Target, a MarR family transcriptional regulator from Campylobacter: MYNFDELGKKIGDIDKRIDMLIAKTGLSYSEFAVLYTLAKDGRSTQKKIGQEWFIPKQTVFNVCKDFRQKGLVQIGEQSADKRERAMSLTQKGHDVADPIVRASDELGERVFARLGEKTPRSYFCC

Starting design, a 66-residue minibinder: SRRRAFLERMARLASAVQGRPVPPDPDPTRVFFASKGLLKEIRRQGRRDLLAEAQPHVDTLLEELQ

Predicted structure:
Amino acid sequence: MYNFDELGKKIGDIDKRIDMLIAKTGLSYSEFAVLYTLAKDGRSTQKKIGQEWFIPKQTVFNVCKDFRQKGLVQIGEQSADKRERAMSLTQKGHDVADPIVRASDELGERVFARLGEKTPRSYFCC
Amino acid sequence: SRRRAFLERMARLASAVQGRPVPPDPDPTRVFFASKGLLKEIRRQGRRDLLAEAQPHVDTLLEELQ
């Protein structure tokens, strides 16, 4: 039976390391989740993003409000539930998000290549 | 492949946490970065069954983040 205190420490370490990777973009986890999703999917909703990335609804709302004020995101008003209103990036939003998505996909490819091989692609990591 | 198996298992954990169907063809980058939120949520829910199921994936993620 596994020691759940040790597992909790490992989860905390993953949390910190992923935050460090995202911090290189200048974004929080929640900001990254919003921009990445809209850049990859074209359109989404606050509700869908909160579910997919496990982010509290108030946090998603605050990020989207900030991005709308900054002109990065546009939000439709067709739904009575604000969290179900369709969102997309403006052109300014794409200028910010697209390089970040590209760099993140390159990193993800490296991570998953190592899973397939068990050995880092670079010899000096061995 | 181990990549495919990892992605499928992480998607199943996410589905179990949310009570939703497993999505087809998960995005590897999204799975990787969203694992932060997923693992935090499993721990918050106190789901010891899901924590035990997650343990090998936690070890895999730590190895890849080095």

The site is mostly helical. It offers nonpolar side chains, including the target's Ile11, Ile14, Ile18, Trp53, Phe54, Val111, Phe112 and Leu115, mixed with charged ones such as Asp15, Asp19 and Arg114. The binder meets it with three helices. All structures and outcomes here are computed from a model, so the effects are plausible predictions that no measurement has checked.

How does V17I, which enlarges a branched side chain in binder helix 1, compare with the starting design?

Result: The mutant ranks about the same and is not kept. Valine and isoleucine both rest against the target's Phe54, and the extra carbon finds no new partner.

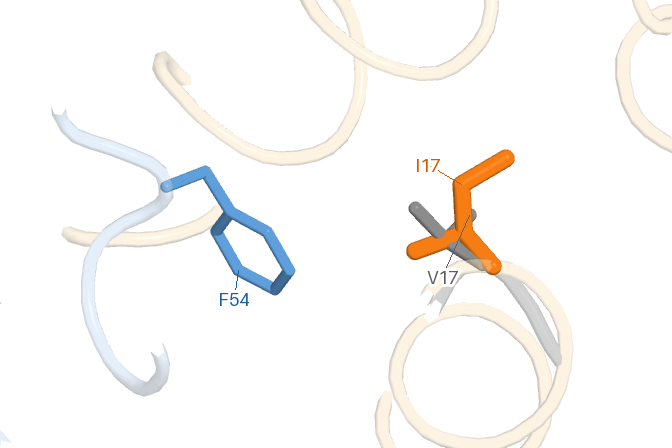
V17I beside target Phe54, with the old side chain in gray, the new one in orange and the target in blue. Only one of the repeated predictions is pictured each time, with dashes for its possible hydrogen bonds; a bond that most other predictions lack is treated as absent in the text.

What happens with E63I, which trades an acid for a hydrocarbon side chain in binder helix 3?

Result: Predicted binding is essentially unchanged, and the starting design stays. The glutamate only grazes the target's Arg114, and isoleucine makes no lasting contact, so its nonpolar surface seems to go unused.

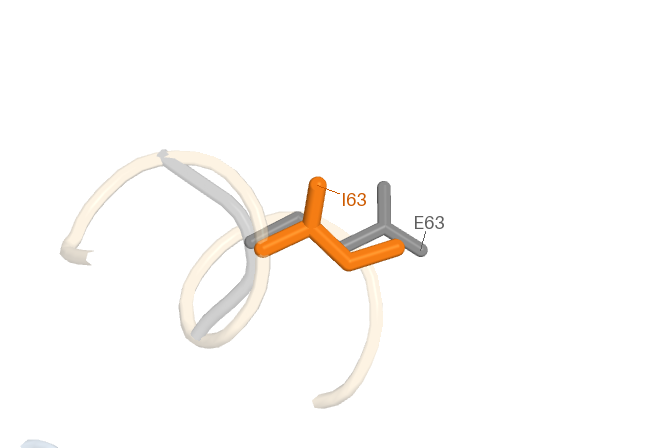
E63I, with no target residue near enough to be drawn.

How does R48A, which removes a long, positive side chain from binder helix 3, fare?

Result: The calculation has no clear preference, so Arg48 remains. Arginine lies against the target's Phe4, which alanine hardly reaches. That contact appears to contribute little in this design.

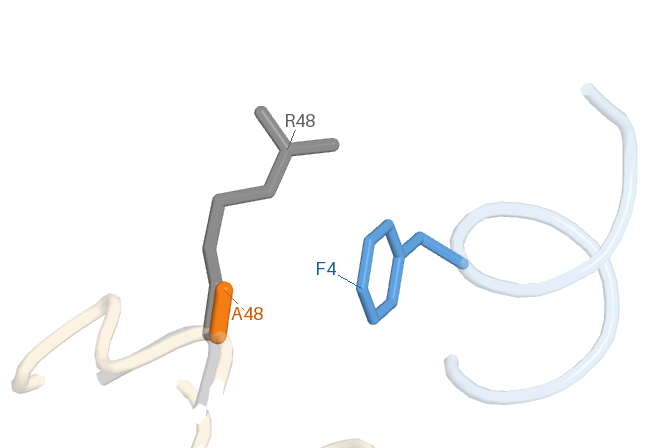
R48A near target Phe4.

What is the effect of T29Q, a longer polar side chain near the start of binder helix 2?

Result: This substitution is predicted to impair binding and is dropped. Threonine nestles against the target's Tyr36, Ser104 and Asp105, and forms a hydrogen bond with Asp105. Glutamine lies against Asp105 and Gly108, giving up the hydrogen bond and the contacts with Tyr36 and Ser104. Its long, polar arm probably fits this spot less well.

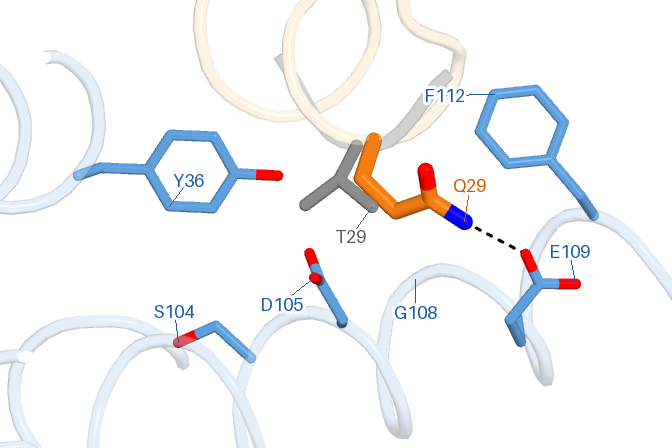
T29Q among target Tyr36, Ser104, Asp105 and Gly108.

Where does E64L, from acidic to nonpolar near the end of binder helix 3, rank?

Result: It ranks higher and becomes the best design so far. Glutamate forms a salt bridge with the target's Arg114, but it also lies against the nonpolar Val111 and Leu115. Leucine loses the arginine and keeps the nonpolar neighbors. Shielding a charge from water is costly, so covering this patch with hydrocarbon is likely worth more than the salt bridge.

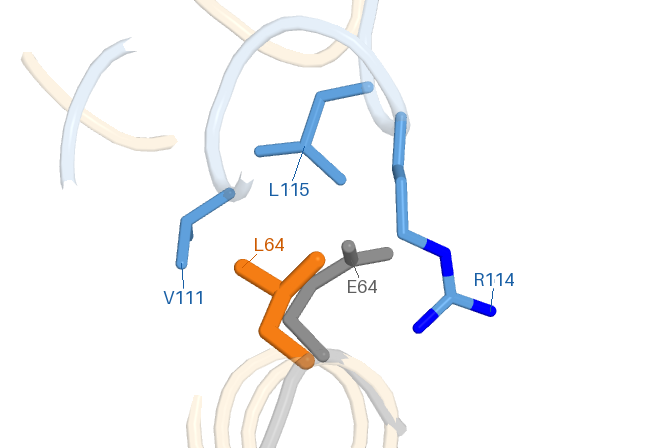
E64L with target Val111, Arg114 and Leu115.

With Leu64 in place, what does K36R, an exchange of positive residues in binder helix 2, do?

Result: The ranking holds steady, and the substitution is left out. Like lysine, arginine forms salt bridges with the target's Asp15 and Asp19 and leans on Ile18 and Tyr29. The same charge in much the same setting plausibly explains the tie.

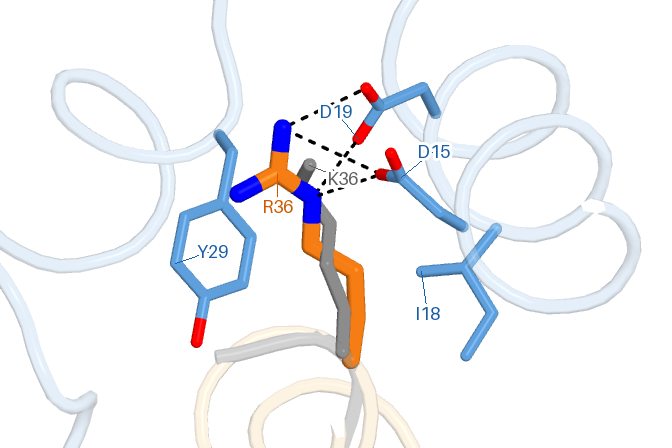
K36R with target Asp15, Ile18, Asp19 and Tyr29.

How does the calculation treat Q55R + L64M, both in binder helix 3?

Result: The pair is favored, making this mutant the best design so far. Arginine keeps glutamine's contact with the target's Leu7 and adds a hydrogen bond to the backbone of Asn3, although it comes near the like-charged Lys10. Methionine still covers the target's Val111 and Leu115, and its longer, flexible chain also reaches Phe112. Either substitution, or both, could account for the gain.

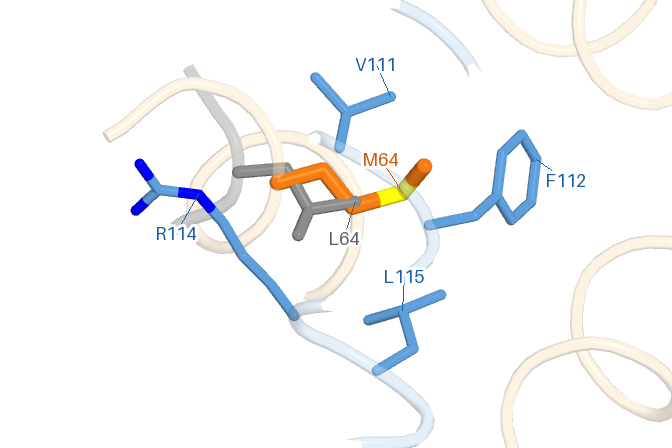
L64M with target Val111, Phe112, Arg114 and Leu115.

On the design carrying Arg55 and Met64, what follows from L51A, which shortens a side chain in binder helix 3?

Result: The mutant is predicted to bind about as tightly, and Leu51 is retained. Leucine touches the target's Phe4 and Leu7, whereas alanine reaches only Phe4. The extra packing seems dispensable.

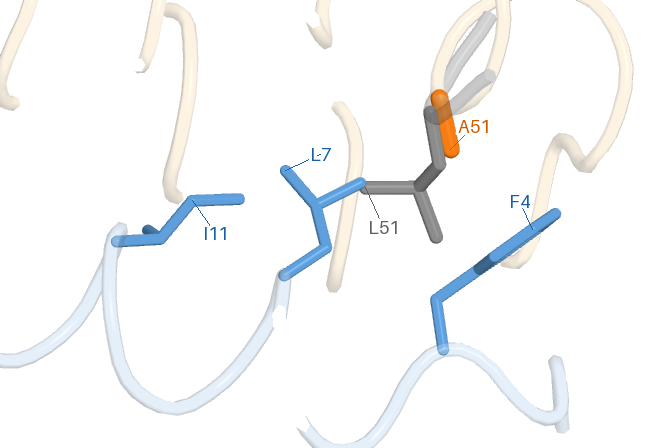
L51A near target Phe4, Leu7 and Ile11.

What about K36V, which puts a short, uncharged side chain in binder helix 2?

Result: This mutant is predicted to bind more tightly and takes over as the best design so far. Valine gives up the salt bridges with the target's Asp15 and Asp19 while staying against Asp15, Ile18 and Tyr29. Nearby, the binder's Phe32 and Phe33 now reach target Ile18, and the backbone of Phe33 hydrogen bonds to target Tyr29. A compact, nonpolar residue may let the helix settle more snugly than lysine or arginine allows.

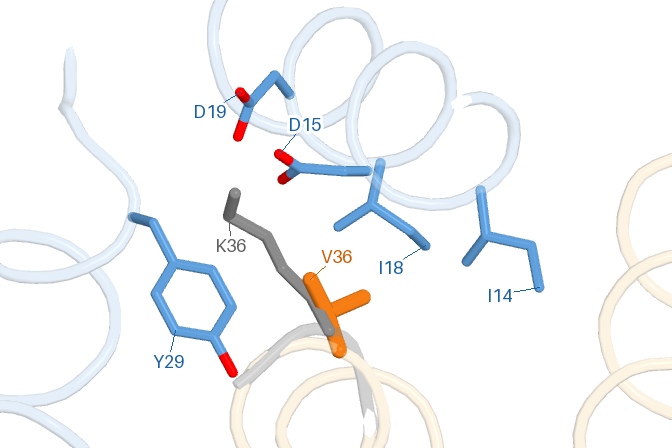
K36V among target Ile14, Asp15, Ile18, Asp19 and Tyr29.

With Val36 carried forward, how does I42T + R55A, in binder helices 2 and 3, compare?

Result: It ranks lower, and neither substitution is kept. Isoleucine rests on the target's Phe4, while the smaller, more polar threonine has no stable partner. In the current model, the binder's Arg55 lies along target Met1 and Tyr2 and hydrogen bonds with Tyr2. Alanine touches target Tyr2 and Leu7 without that bonding. Both changes may loosen the hold on the target's N-terminal end, and their shares cannot be separated.

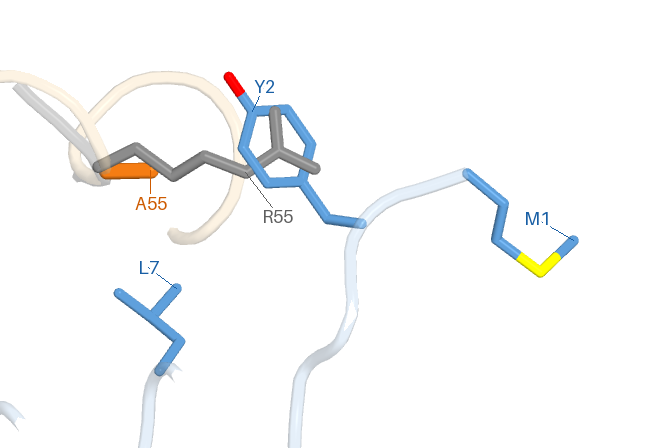
R55A with target Met1, Tyr2 and Leu7.

What does T29L, which replaces a hydroxyl-bearing residue in binder helix 2 with a nonpolar one, do to the ranking?

Result: The mutant comes out about level, so Thr29 stays. Leucine cannot hydrogen bond to the target's Asp105, but it preserves the packing against Tyr36 and Ser104. Glutamine lost that packing and ranked worse, which suggests that fitting against these residues matters more than the hydrogen bond.

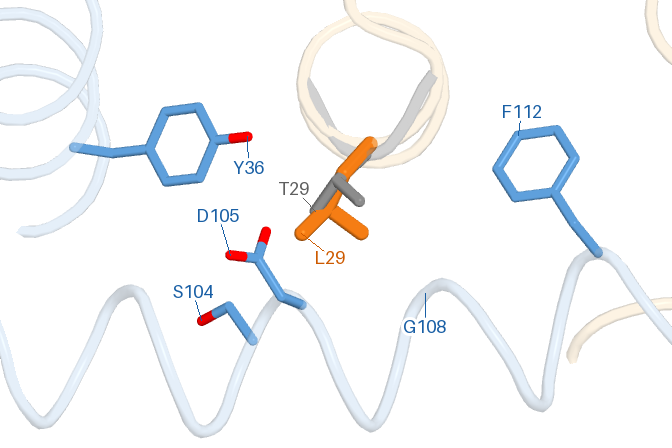
T29L among target Tyr36, Ser104, Asp105, Gly108 and Phe112.

How does Q18R + V36K, adding positive charge to binder helices 1 and 2, fare?

Result: Weaker binding is predicted, and the pair is set aside. Arginine keeps glutamine's contact with the target's Phe54 and its hydrogen bond to the Gln51 backbone, and also bonds to the Glu52 backbone. Lysine restores the salt bridges with target Asp15 and Asp19. However, binder Phe32 leaves target Ile18, and binder Phe33 loses its backbone hydrogen bond to target Tyr29. Those contacts arrived with K36V, so its reversal is the likely cause.

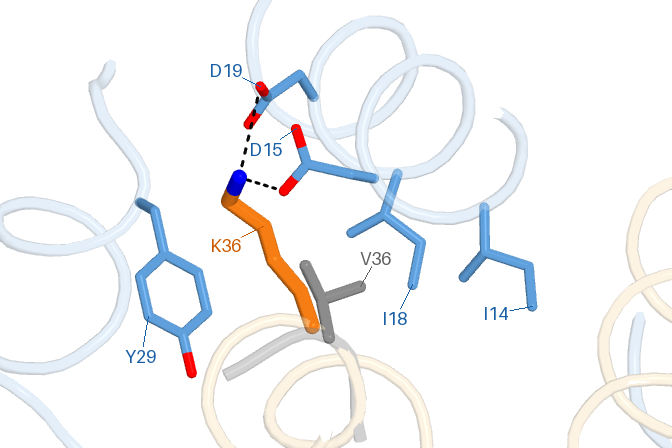
V36K with target Ile14, Asp15, Ile18, Asp19 and Tyr29.

What comes of Q45R + L51A, which adds a charge to binder helix 2 and trims a side chain in helix 3?

Result: The calculation neither favors nor disfavors the pair, and it is not adopted. Neither glutamine nor arginine at position 45 engages the target steadily. Leucine at 51 sits against the target's Asn3, Phe4 and Leu7, while alanine merely brushes Phe4 and Leu7. Again, bulk here appears optional.

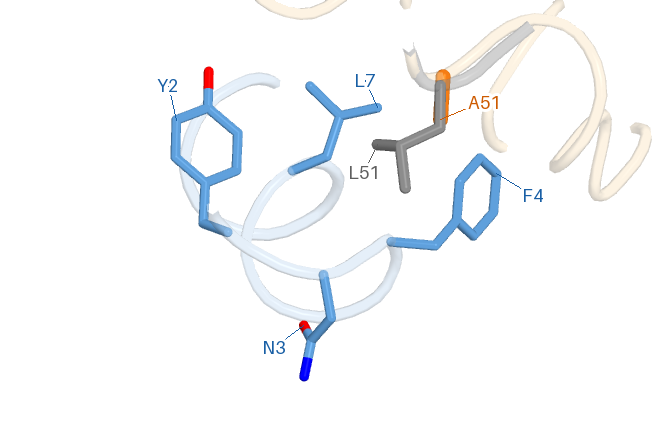
L51A with target Tyr2, Asn3, Phe4 and Leu7.

Where does Q18R, in binder helix 1, rank on its own?

Result: It ranks alongside the best design so far, which keeps Gln18. Both residues hydrogen bond to the backbone of the target's Gln51 and touch Phe54, and arginine's added packing against Gln51 brings no evident benefit. This points to V36K as the source of the loss in Q18R + V36K.

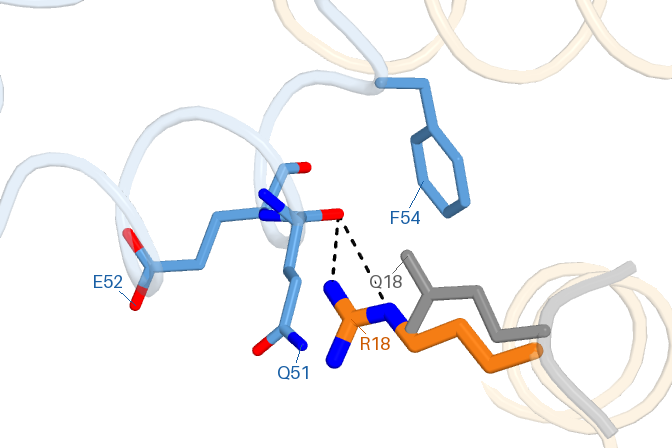
Q18R beside target Gln51, Glu52 and Phe54.

What is predicted for L39K + E63T, which introduces a positive charge in binder helix 2 and removes a negative one from helix 3?

Result: The combination is disfavored by the calculation and discarded. Lysine keeps leucine's contact with the target's Ile11 and gains a salt bridge with Asp15. Threonine, like the glutamate in the current model, touches target Leu115. These local contacts alone do not explain the decline. Placing a charge against the nonpolar Ile11 may be costly, and position 63 tolerated isoleucine earlier, but neither substitution is tested alone.

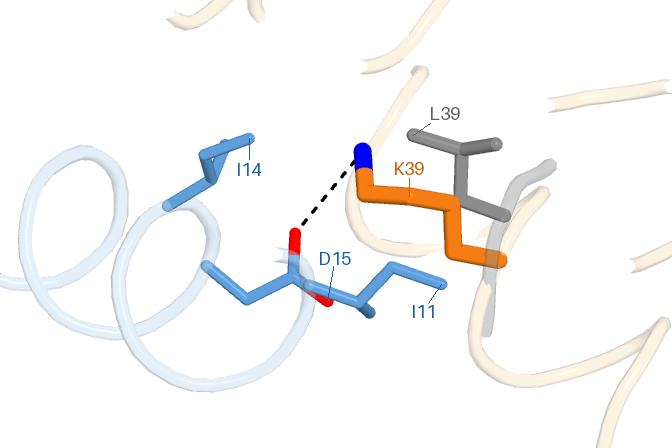
L39K with target Ile11, Ile14 and Asp15.

How does R43Y, an aromatic ring in place of a positive side chain in binder helix 2, compare?

Result: Predicted binding is much the same, and Arg43 stays. Arginine lies against the target's Gly8 and Ile11 and hydrogen bonds to the Gly8 backbone. Tyrosine instead rests on Phe4 and Gly8, so the ring's packing may offset what is lost.

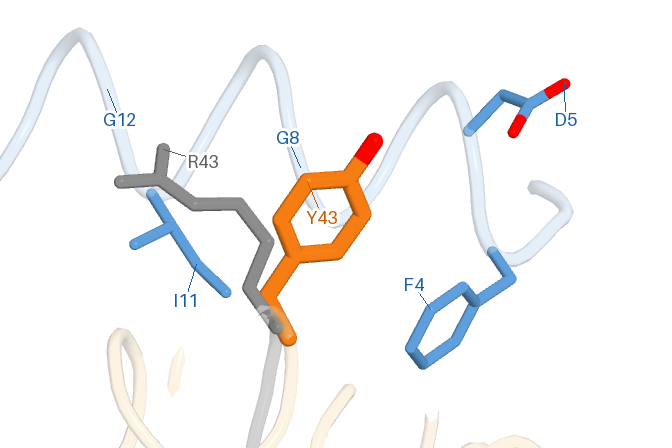
R43Y among target Phe4, Asp5, Gly8, Ile11 and Gly12.

The best design overall carries K36V + Q55R + E64M. It ranks far higher than the starting design, and its interface is predicted with confidence.

Its sequence: SRRRAFLERMARLASAVQGRPVPPDPDPTRVFFASVGLLKEIRRQGRRDLLAEARPHVDTLLEMLQ

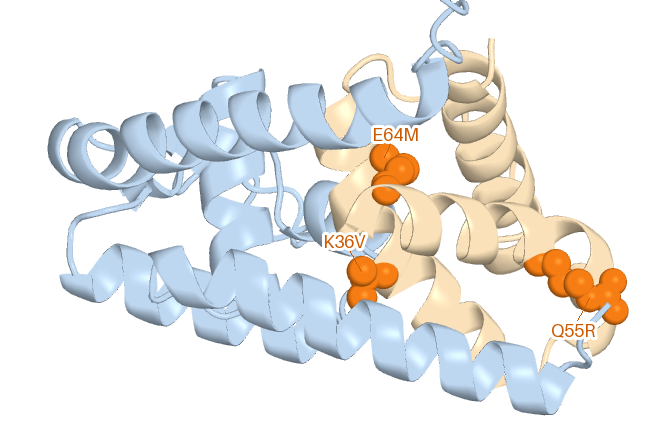
The whole final complex, with the target in pale blue, the binder in pale orange and the side chains that differ from the start as orange spheres.

Against this target, the predictions favor a largely nonpolar interface centered on binder helix 2. The binder's aromatic Phe32 and Phe33 together cover target Ile18, Ile22, Trp53, Val111 and Phe112, while its Val58, Leu61, Leu62 and Leu65 in helix 3 gather around target Ile14. These positions are not varied, so their role is inferred from contacts alone.

At binder position 36, compact valine against target Ile18 and Tyr29 is preferred to a long, positive side chain. At 64, the calculation favors a nonpolar residue over target Val111 and Leu115: leucine, or methionine together with an arginine at 55 that reaches the target's N-terminal backbone. Position 29 accepts threonine or leucine, both of which fit against target Tyr36 and Ser104. Binder positions 17, 18, 43, 45, 48 and 51 each tolerate the substitution tried, as does 63 with isoleucine.

The predictions argue against glutamine at 29, a return to lysine at 36 or glutamate at 64, and the pairs I42T + R55A and L39K + E63T. Where charged and nonpolar target residues sit side by side, they tend to favor a well-fitting nonpolar side chain, even at the price of a salt bridge.